The target was a MIF4G domain-containing protein from Rhabditida, possibly a single domain of it.

Target sequence: MSSISQYFDCRDRLRADHFRMWISFLSFVADLYANIGGGKDGELVNFVFQVFDYLLRAPILETLKIEELESLISALLSVGYDLERECPDQLALLKDLIRDAFIDVSEPWARKMILLLLELGASGWKLPAEANEYYFQQTTN

Starting nanobody, numbered sequentially rather than by an antibody scheme: QVQLQESGGGLVQAGGSLRLSCAASGSISSNYYTTWYRQAPGKQREWVATMNDAGLTSYASSVEGRFTLSRDNAKNTVYLQMNSLKPEDTAVYYCNLRVGSVKYWGQGTQVTVSS

Structure prediction before any mutation:
């Protein structure tokens, strides 16, 4: 887990100077949790929540990129159910953070995407039905 | 359909080295993860290391500094270089490939480290 900690400790520099690697890191944390669970003493779960906390609070909230919000949506689609089962109290705090971010964010496009994060929490971590039909094309075979 | 074949296991003395290979057959799209697990007799399966398609890596604390992941994209193969091997590293090593939501498993390869 020390390599994830090293990437996260450099988050401001990665985000500013190595954005493609930053986006890959966001996906990596969520996907690693999905693959191996919370790790020793829940360390990996804490990084998942720290990523959300970093992105959804000032000052970063006001400078969000669309790719970052897409990564957060994908993360909750992938691991939201597992987080709810394993870390219900921390997930409840995350839901409060998302609600506060929805209220506080100034950009209308970001507000719409943060609203989707709220809706995932309310809908059991599933895309809305119309988006779900769009993405299910390849599963019919 | 992707199938995985592990190789490179064997018997080695403590302090020695082995390189495990995980070769994938078939086409792999982007956004994939390769993970090594190991399982010793009578113990739970243990995560060893993961690499994503961008080359980011993470290692279990028990192997960090001794094991290194690498990749040959032309051969669709991920390698686990295992140096400074200890008897505690004795296990069956499994390769797992995740592509999107789909997971593939290899059959495993035995690594035995004698004292």
């Amino acid at each position: 887990m020390s390599s994830i900690s090293q990437y996260f400790d450099c988050r401001d520099r990665l985000r500013a100077d190595h954005f493609r690697m930053w986006i890959s890191f966001l996906s990596f944390v969520a996907d690693l949790y999905a693959n191996i669970g919370g790790g020793k003493d829940g360390e990996l779960v804490n990084f998942v929540f720290q990523v959300f906390d970093y992105l959804l609070r000032a000052p970063i909230l006001e400078t969000l990129k669309i790719e970052e919000l897409e990564s957060l949506i994908s993360a909750l689609l992938s691991v939201g159910y597992d987080l709810e089962r394993e870390c219900p109290d921390q997930l409840a705090l995350l839901k409060d953070l998302i609600r506060d971010a929805f209220i506080d964010v100034s950009e209308p496009w970001a507000r719409k995407m943060i609203l989707l994060l709220l809706e995932l929490g309310a809908s059991g971590w599933k895309l809305p039905a119309e988006a779900n039909e769009y993405y299910f094309q390849q599963t019919t075979n | 359909q992707v199938q995985l074949q592990e190789s490179g296991g064997g018997l080695v003395q403590a302090g020695g080295s082995l390189r495990l290979s995980c070769a994938a057959s078939g086409s792999i799209s982007s956004n994939y993860y390769t993970t090594w697990y190991r399982q010793a007799p009578g113990k739970q399966r243990e995560w060893v290391a993961t690499m994503n398609d961008a080359g980011l890596t993470s290692y279990a604390s028990s192997v960090e500094g001794r094991f290194t992941l690498s990749r040959d994209n032309a051969k669709n193969t991920v390698y686990l270089q295992m140096n400074s091997l200890k008897p505690e590293d004795t296990a069956v090593y499994y390769c797992n490939l995740r592509v999107g939501s789909v997971k593939y498993w290899g059959q495993g390869t035995q690594v035995t480290v004698s004292s």

All structures and binding effects here were computed, and none was measured in an experiment.

## Step 1: S58T/R98T

S58T/R98T was predicted to weaken binding relative to the starting nanobody, which stayed the parent. The binder's S58, in CDR2, had rested against target I4 and F28, while R98 in CDR3 formed a salt bridge with target D31. Threonine added a branch at 58 and removed the charge at 98. The variant could not be placed reliably on the target, and either mutation might have been responsible.

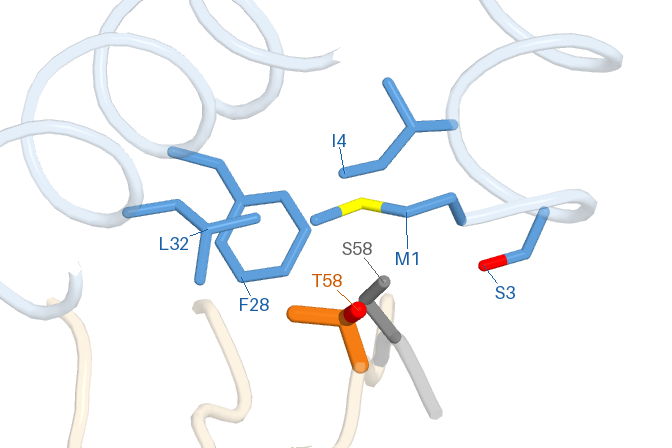
S58T near target I4, F28 and L32, with the old side chain in gray, the new one in orange and target residues in blue. The close-ups each come from a single predicted structure, whose polar contacts are dashed; only those that persist from model to model count as bonds in the text.

## Step 2: Y33Q/L56M

Y33Q/L56M left predicted binding about the same, and the parent was kept. In CDR1, Y33 had touched target F28 and hydrogen-bonded to target D31; glutamine retained only its packing against D31. In CDR2, methionine covered the same target patch as L56: Y7, M21, S24, F25 and F28. That largely hydrophobic surface seemed to accept another greasy side chain of similar size.

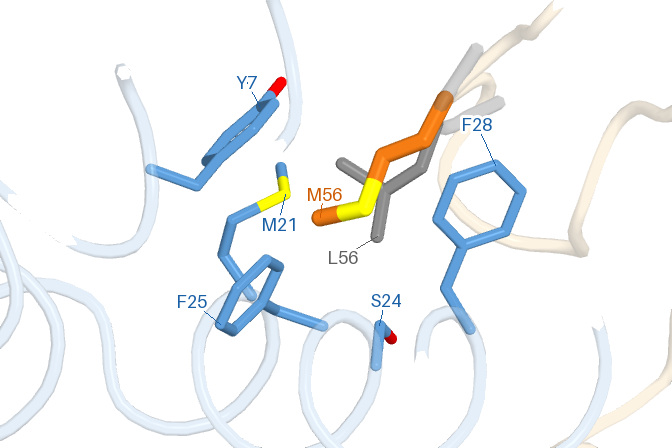
L56M among target Y7, M21, S24, F25 and F28.

## Step 3: Y33N

On its own, Y33N was predicted to weaken binding, and no dependable pose emerged. Asparagine is shorter than tyrosine or glutamine, so it may have been unable to reach target D31, which both had contacted.

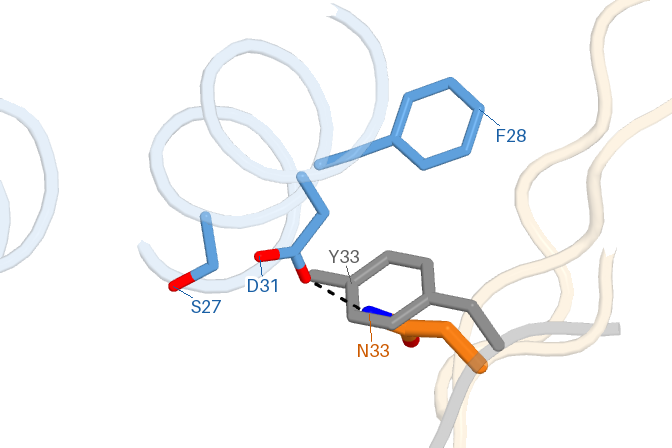
Y33N beside target S27, F28 and D31.

## Step 4: Y33I/L56P/S58K

Y33I/L56P/S58K was predicted to weaken binding sharply, leaving no credible model of the complex. Isoleucine could not reproduce the hydrogen bond from Y33 to target D31, proline constrained the CDR2 backbone, and lysine brought a charge toward target I4 and F28. Each was a plausible liability, but their effects could not be separated.

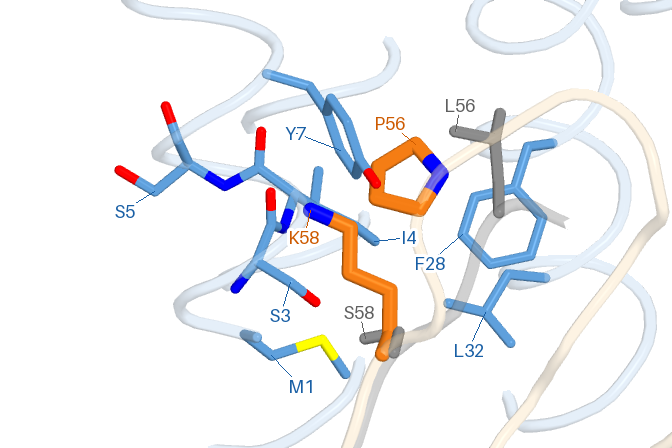
L56P and S58K laid onto the parent's pose, near target I4, Y7 and F28.

## Step 5: T34M/S58L

With T34M/S58L, predicted binding was essentially unchanged, so neither mutation was retained. CDR1 position 34 made no lasting contact with either side chain. L58 reached beyond target I4 and F28 to S3, Y7 and F25.

Other contacts shifted too. The binder's W47 traded target I36 for I4 and F28, and its R45 gained a hydrogen bond to the backbone of target N35. Meanwhile, T50 lost target L32 and N52 lost target F28. The gains and losses may have cancelled.

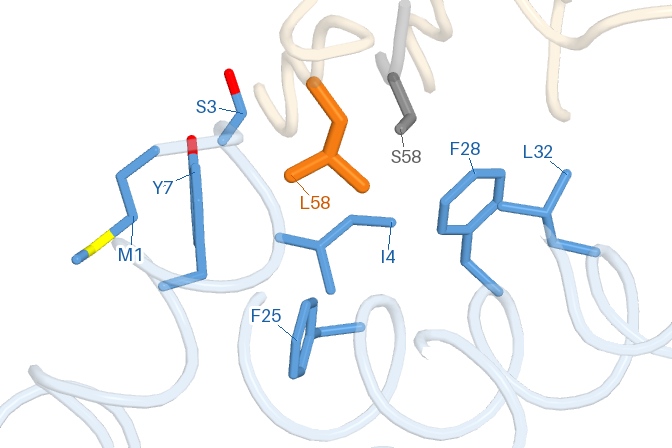
S58L beside target S3, I4, Y7, F25 and F28.

## Step 6: T50P/A54G/Y59F

A large loss of binding was predicted for T50P/A54G/Y59F, all in CDR2, and the pose became uncertain. T50 had packed against target L32, whereas A54 only grazed target M21 and S24, and Y59 only grazed target M1 and S3. Proline and glycine both alter backbone preferences, so a misshapen CDR2 was one possible explanation.

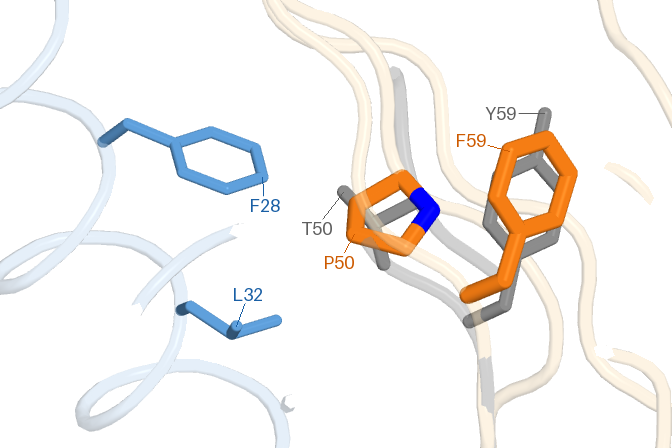
T50P and Y59F, with target F28 and L32.

## Step 7: Y33N/L56Q/R98Y

Y33N/L56Q/R98Y was predicted to weaken binding greatly and yielded no trustworthy pose. Y33N had already been unfavorable alone. Here it came with a polar glutamine facing the target's hydrophobic patch around F25 and F28, and a tyrosine unable to form the salt bridge with target D31. Either could have deepened the loss.

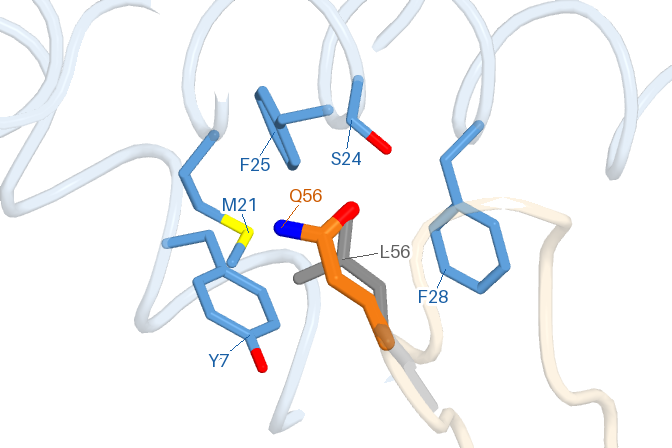
L56Q laid onto the parent's pose, among target Y7, M21, S24, F25 and F28.

## Step 8: T57P/Y59K

For T57P/Y59K, the prediction was much weaker binding, with no well-defined placement on the target. The backbone of the binder's T57 had hydrogen-bonded to target S3. Proline lacks an amide hydrogen and restricts the chain, which might have disrupted that pairing, although the new positive charge at 59 could also have contributed.

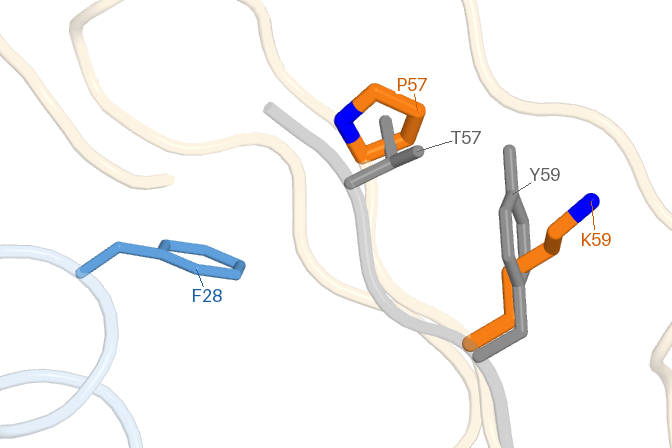
T57P and Y59K laid onto the parent's pose, with target F28.

## Step 9: T35D/S58N

T35D/S58N was predicted to weaken binding substantially, and its pose was unresolved. The binder's T35, in CDR1, had only brushed target N35, so aspartate may have been more troublesome for the nanobody's own packing. At 58, asparagine offered a polar amide to the nonpolar target residues I4 and F28. Neither effect was isolated.

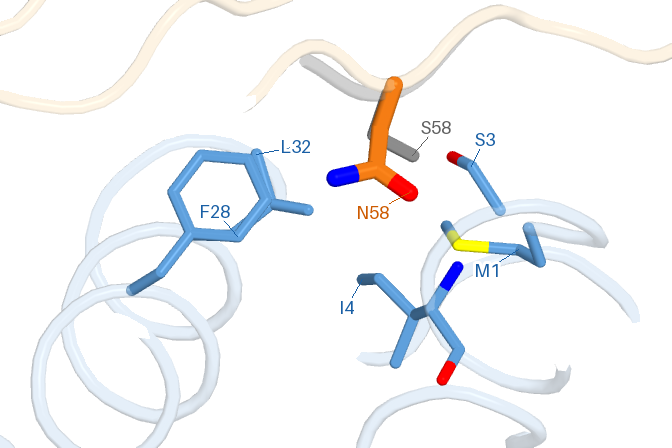
S58N laid onto the parent's pose, near target I4, F28 and L32.

## Step 10: S58A/Y59D

S58A/Y59D was predicted to strengthen binding greatly and became the new parent. A58 kept the contacts with target I4 and F28 while shedding serine's hydroxyl, plausibly a better match for those hydrophobic neighbors. Where Y59 had scarcely met the target, D59 formed a backbone-to-backbone hydrogen bond with target M1.

That bond did not use the aspartate side chain, and neither mutation could take sole credit. The gain came despite the loss of the salt bridge between binder R98 and target D31.

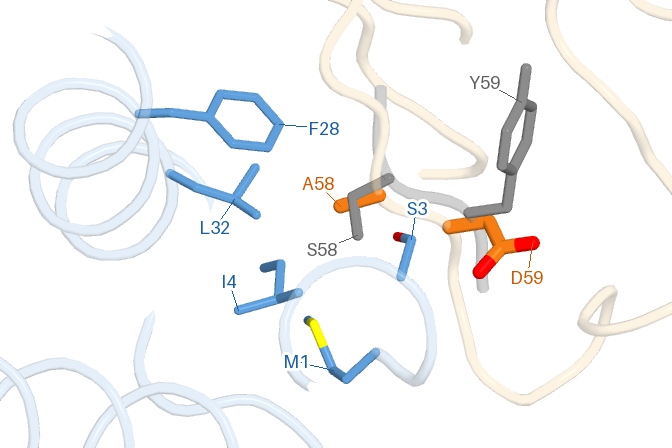
S58A and Y59D near target M1, S3, I4 and F28.

## Step 11: R98K

R98K made little difference to predicted binding and was not kept. In the new parent, R98 had no persistent target contact, and lysine made none either. The swap preserved the charge at a position that now seemed peripheral.

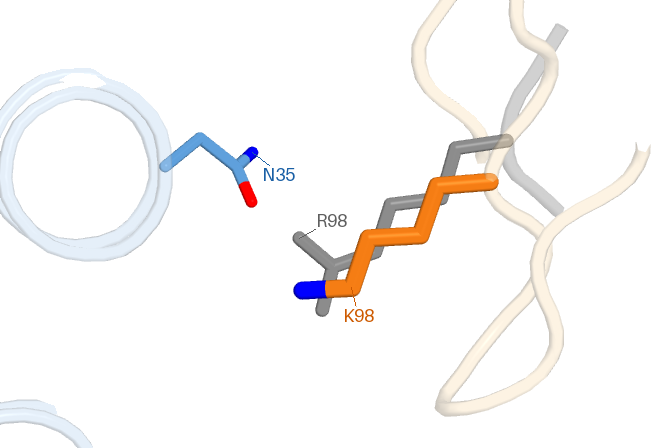
R98K near target N35.

## Step 12: L56W/T57V/K103R

L56W/T57V/K103R was predicted to weaken binding markedly. Locally, little looked amiss: W56 covered leucine's patch and added a hydrogen bond to target S24, V57 kept the backbone bond to target S3, and R103 in CDR3 hydrogen-bonded to target N35, which lysine had only skimmed.

Elsewhere, however, binder W47 lost target L32, T50 lost target F28, and N52 lost its hydrogen bond to target S24. The bulky tryptophan may have pushed the surfaces out of register, though it was not tested alone.

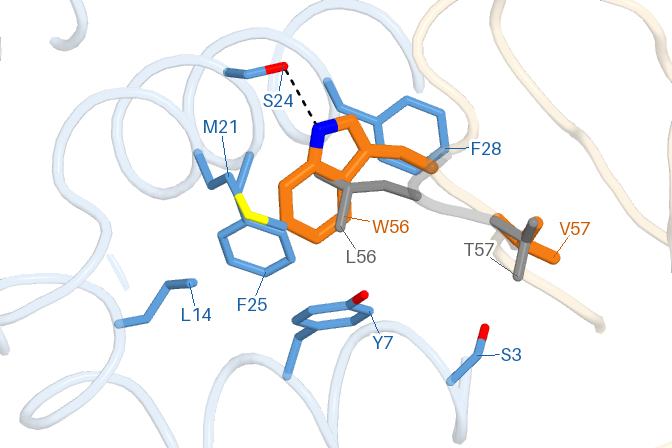
L56W and T57V near target S3, Y7, M21, S24, F25 and F28.

## Step 13: Y33D/D59M

Weaker binding was predicted for Y33D/D59M. M59 preserved the backbone bond to target M1, but D33 gave up tyrosine's contact with target F28 and put a negative charge close to target D31. Repulsion may have driven the rearrangement that followed.

Binder D33, Y37 and T50 picked up contacts with target N35, and N52 switched its hydrogen bond from target S24 to D31. As in step 12, W47 lost target L32 and T50 lost target F28.

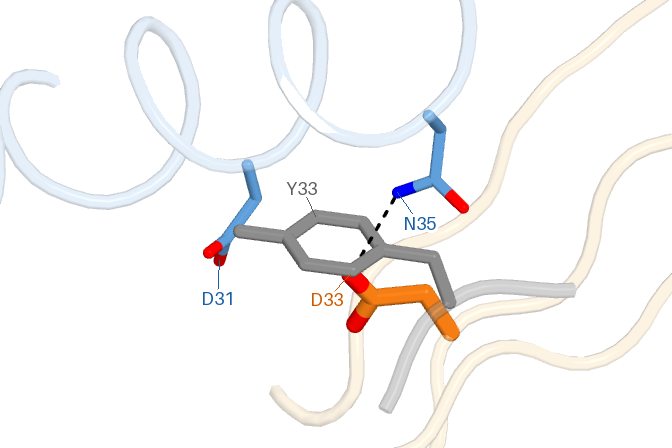
Y33D beside target D31 and N35, with the parent laid onto the new pose.

## Step 14: D59W

The single mutation D59W was predicted to weaken binding. Tryptophan lost the backbone bond to target M1 and made only glancing contact with M1 and S3, much like the original tyrosine. Binder R98 regained its salt bridge with target D31, and K103 its hydrogen bond to target N35, without making up the deficit. A large aromatic at 59 seemed to hinder close pairing with the target's first residues.

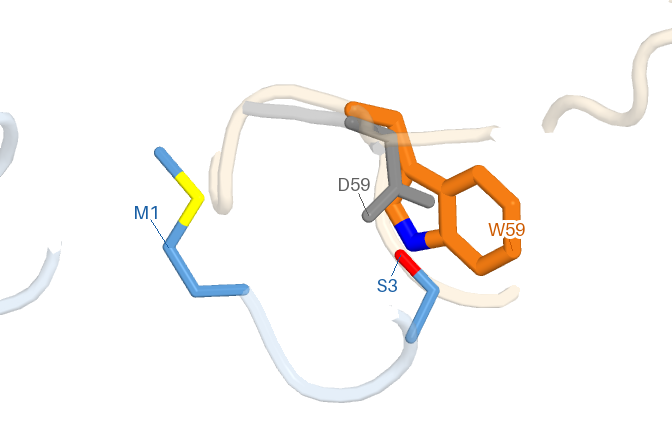
D59W near target M1 and S3.

## Step 15: A54K

A54K was predicted to weaken binding severely. Alanine had lain at the fringe of target M21 and S24, and lysine packed against S24. That modest change in contacts did not explain so large a loss, which suggested a cost from lysine's charge or length.

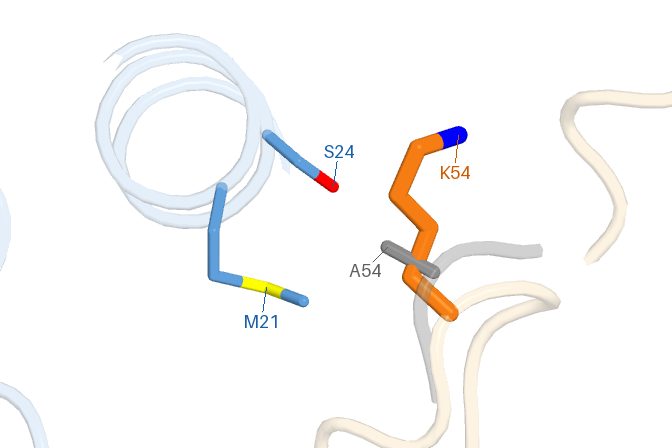
A54K beside target M21 and S24.

## Step 16: A54D

A54D was predicted to strengthen binding, and it was carried into the parent. Aspartate formed a salt bridge with target R20, hydrogen-bonded to target S24 and packed against M21 and S24. This also offered a reading of step 15: the positive R20 probably favored an acid here and repelled lysine, while neutral alanine fell between them.

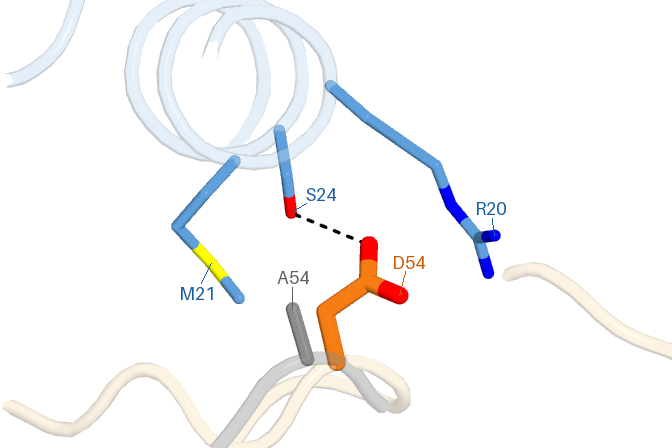
A54D with target R20, M21 and S24.

## Step 17: Y33F/L56K/T57N

Y33F/L56K/T57N was predicted to weaken binding drastically, and no convincing pose was found. Phenylalanine lacked the hydroxyl for a hydrogen bond to target D31, and lysine put a charge into the hydrophobic patch that leucine had covered. Asparagine could in principle still make the backbone bond to target S3. L56K was a likely culprit, but only by chemical reasoning.

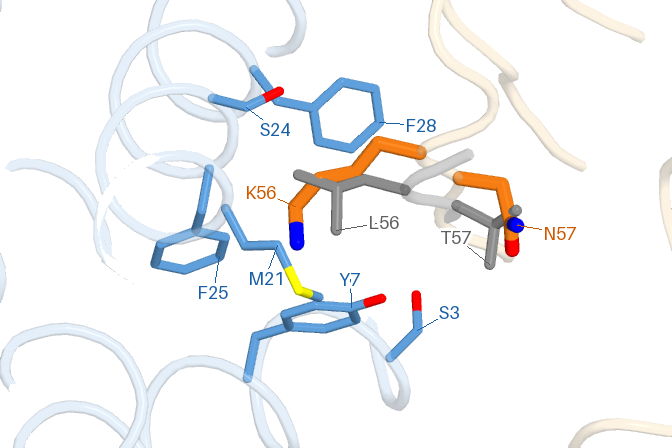
L56K and T57N near target S3, Y7, M21, S24, F25 and F28.

## Step 18: L56I/R98K/K103D

L56I/R98K/K103D was predicted to strengthen binding and replaced the parent. I56 contacted the same target residues as leucine. K98 lightly touched target N35, where arginine had lightly touched D31, and D103 lost lysine's hydrogen bond to target N35 without finding another steady partner. In the framework, E64 gained packing against target S2.

These contacts did not clearly account for the gain. R98K had been neutral in an earlier parent, but the three contributions here remained unresolved.

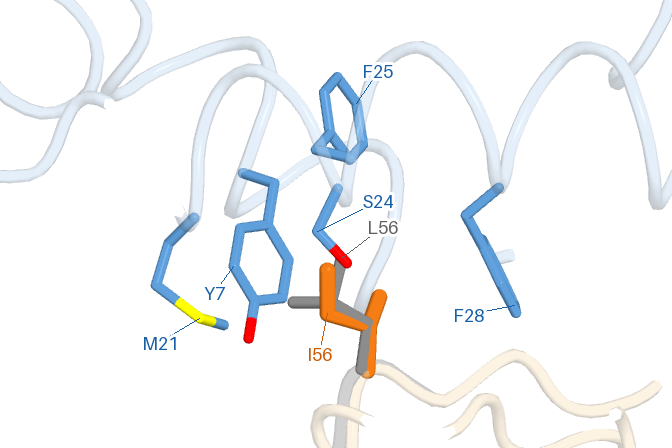
L56I among target Y7, M21, S24, F25 and F28.

## The best design

The design from step 18 was the best overall, carrying A54D/L56I/S58A/Y59D/R98K/K103D. It had a confidently modelled interface and was predicted to bind far more strongly than the starting nanobody.

Final sequence: QVQLQESGGGLVQAGGSLRLSCAASGSISSNYYTTWYRQAPGKQREWVATMNDDGITADASSVEGRFTLSRDNAKNTVYLQMNSLKPEDTAVYYCNLKVGSVDYWGQGTQVTVSS

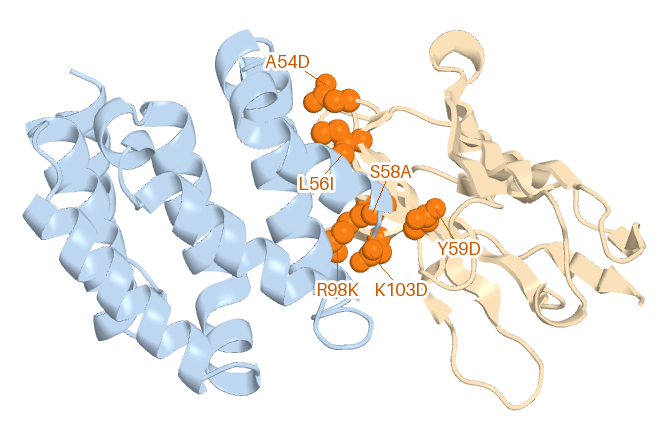
The final complex, with the target in pale blue, the binder in pale orange and side chains that differ from the start as orange spheres.

## What the target wanted

The predictions favored an interface led by CDR2 and centered on target F28. Binder position 56 suited a medium-sized hydrophobic side chain, such as isoleucine, leucine or methionine, against target Y7, M21, F25 and F28. Alanine at 58 suited target I4 and F28, and leucine was also tolerated there. Binder W47 and T50 extended the packing to target L32.

Polar contacts surrounded that core. The clearest preference was for aspartate at binder position 54, facing target R20 and S24, with N52 also bonding to S24. Binder T57 and D59 used their backbones to hold target S3 and M1. Tyrosine at 33 bridged target F28 and D31, while framework Y37 and E64 hydrogen-bonded to target N35 and S2. The starting CDR3 bonds proved dispensable in the models.

Single mutations argued against lysine at binder position 54, asparagine at 33 and tryptophan at 59. Combined mutations gave less certain warnings against an acid at 33, prolines in CDR2, polar or very bulky residues at 56, and larger polar residues at 58. Overall, the predictions favored a snug hydrophobic center with well-matched polar partners at its rim, and extra contacts did not reliably pay when they displaced existing ones.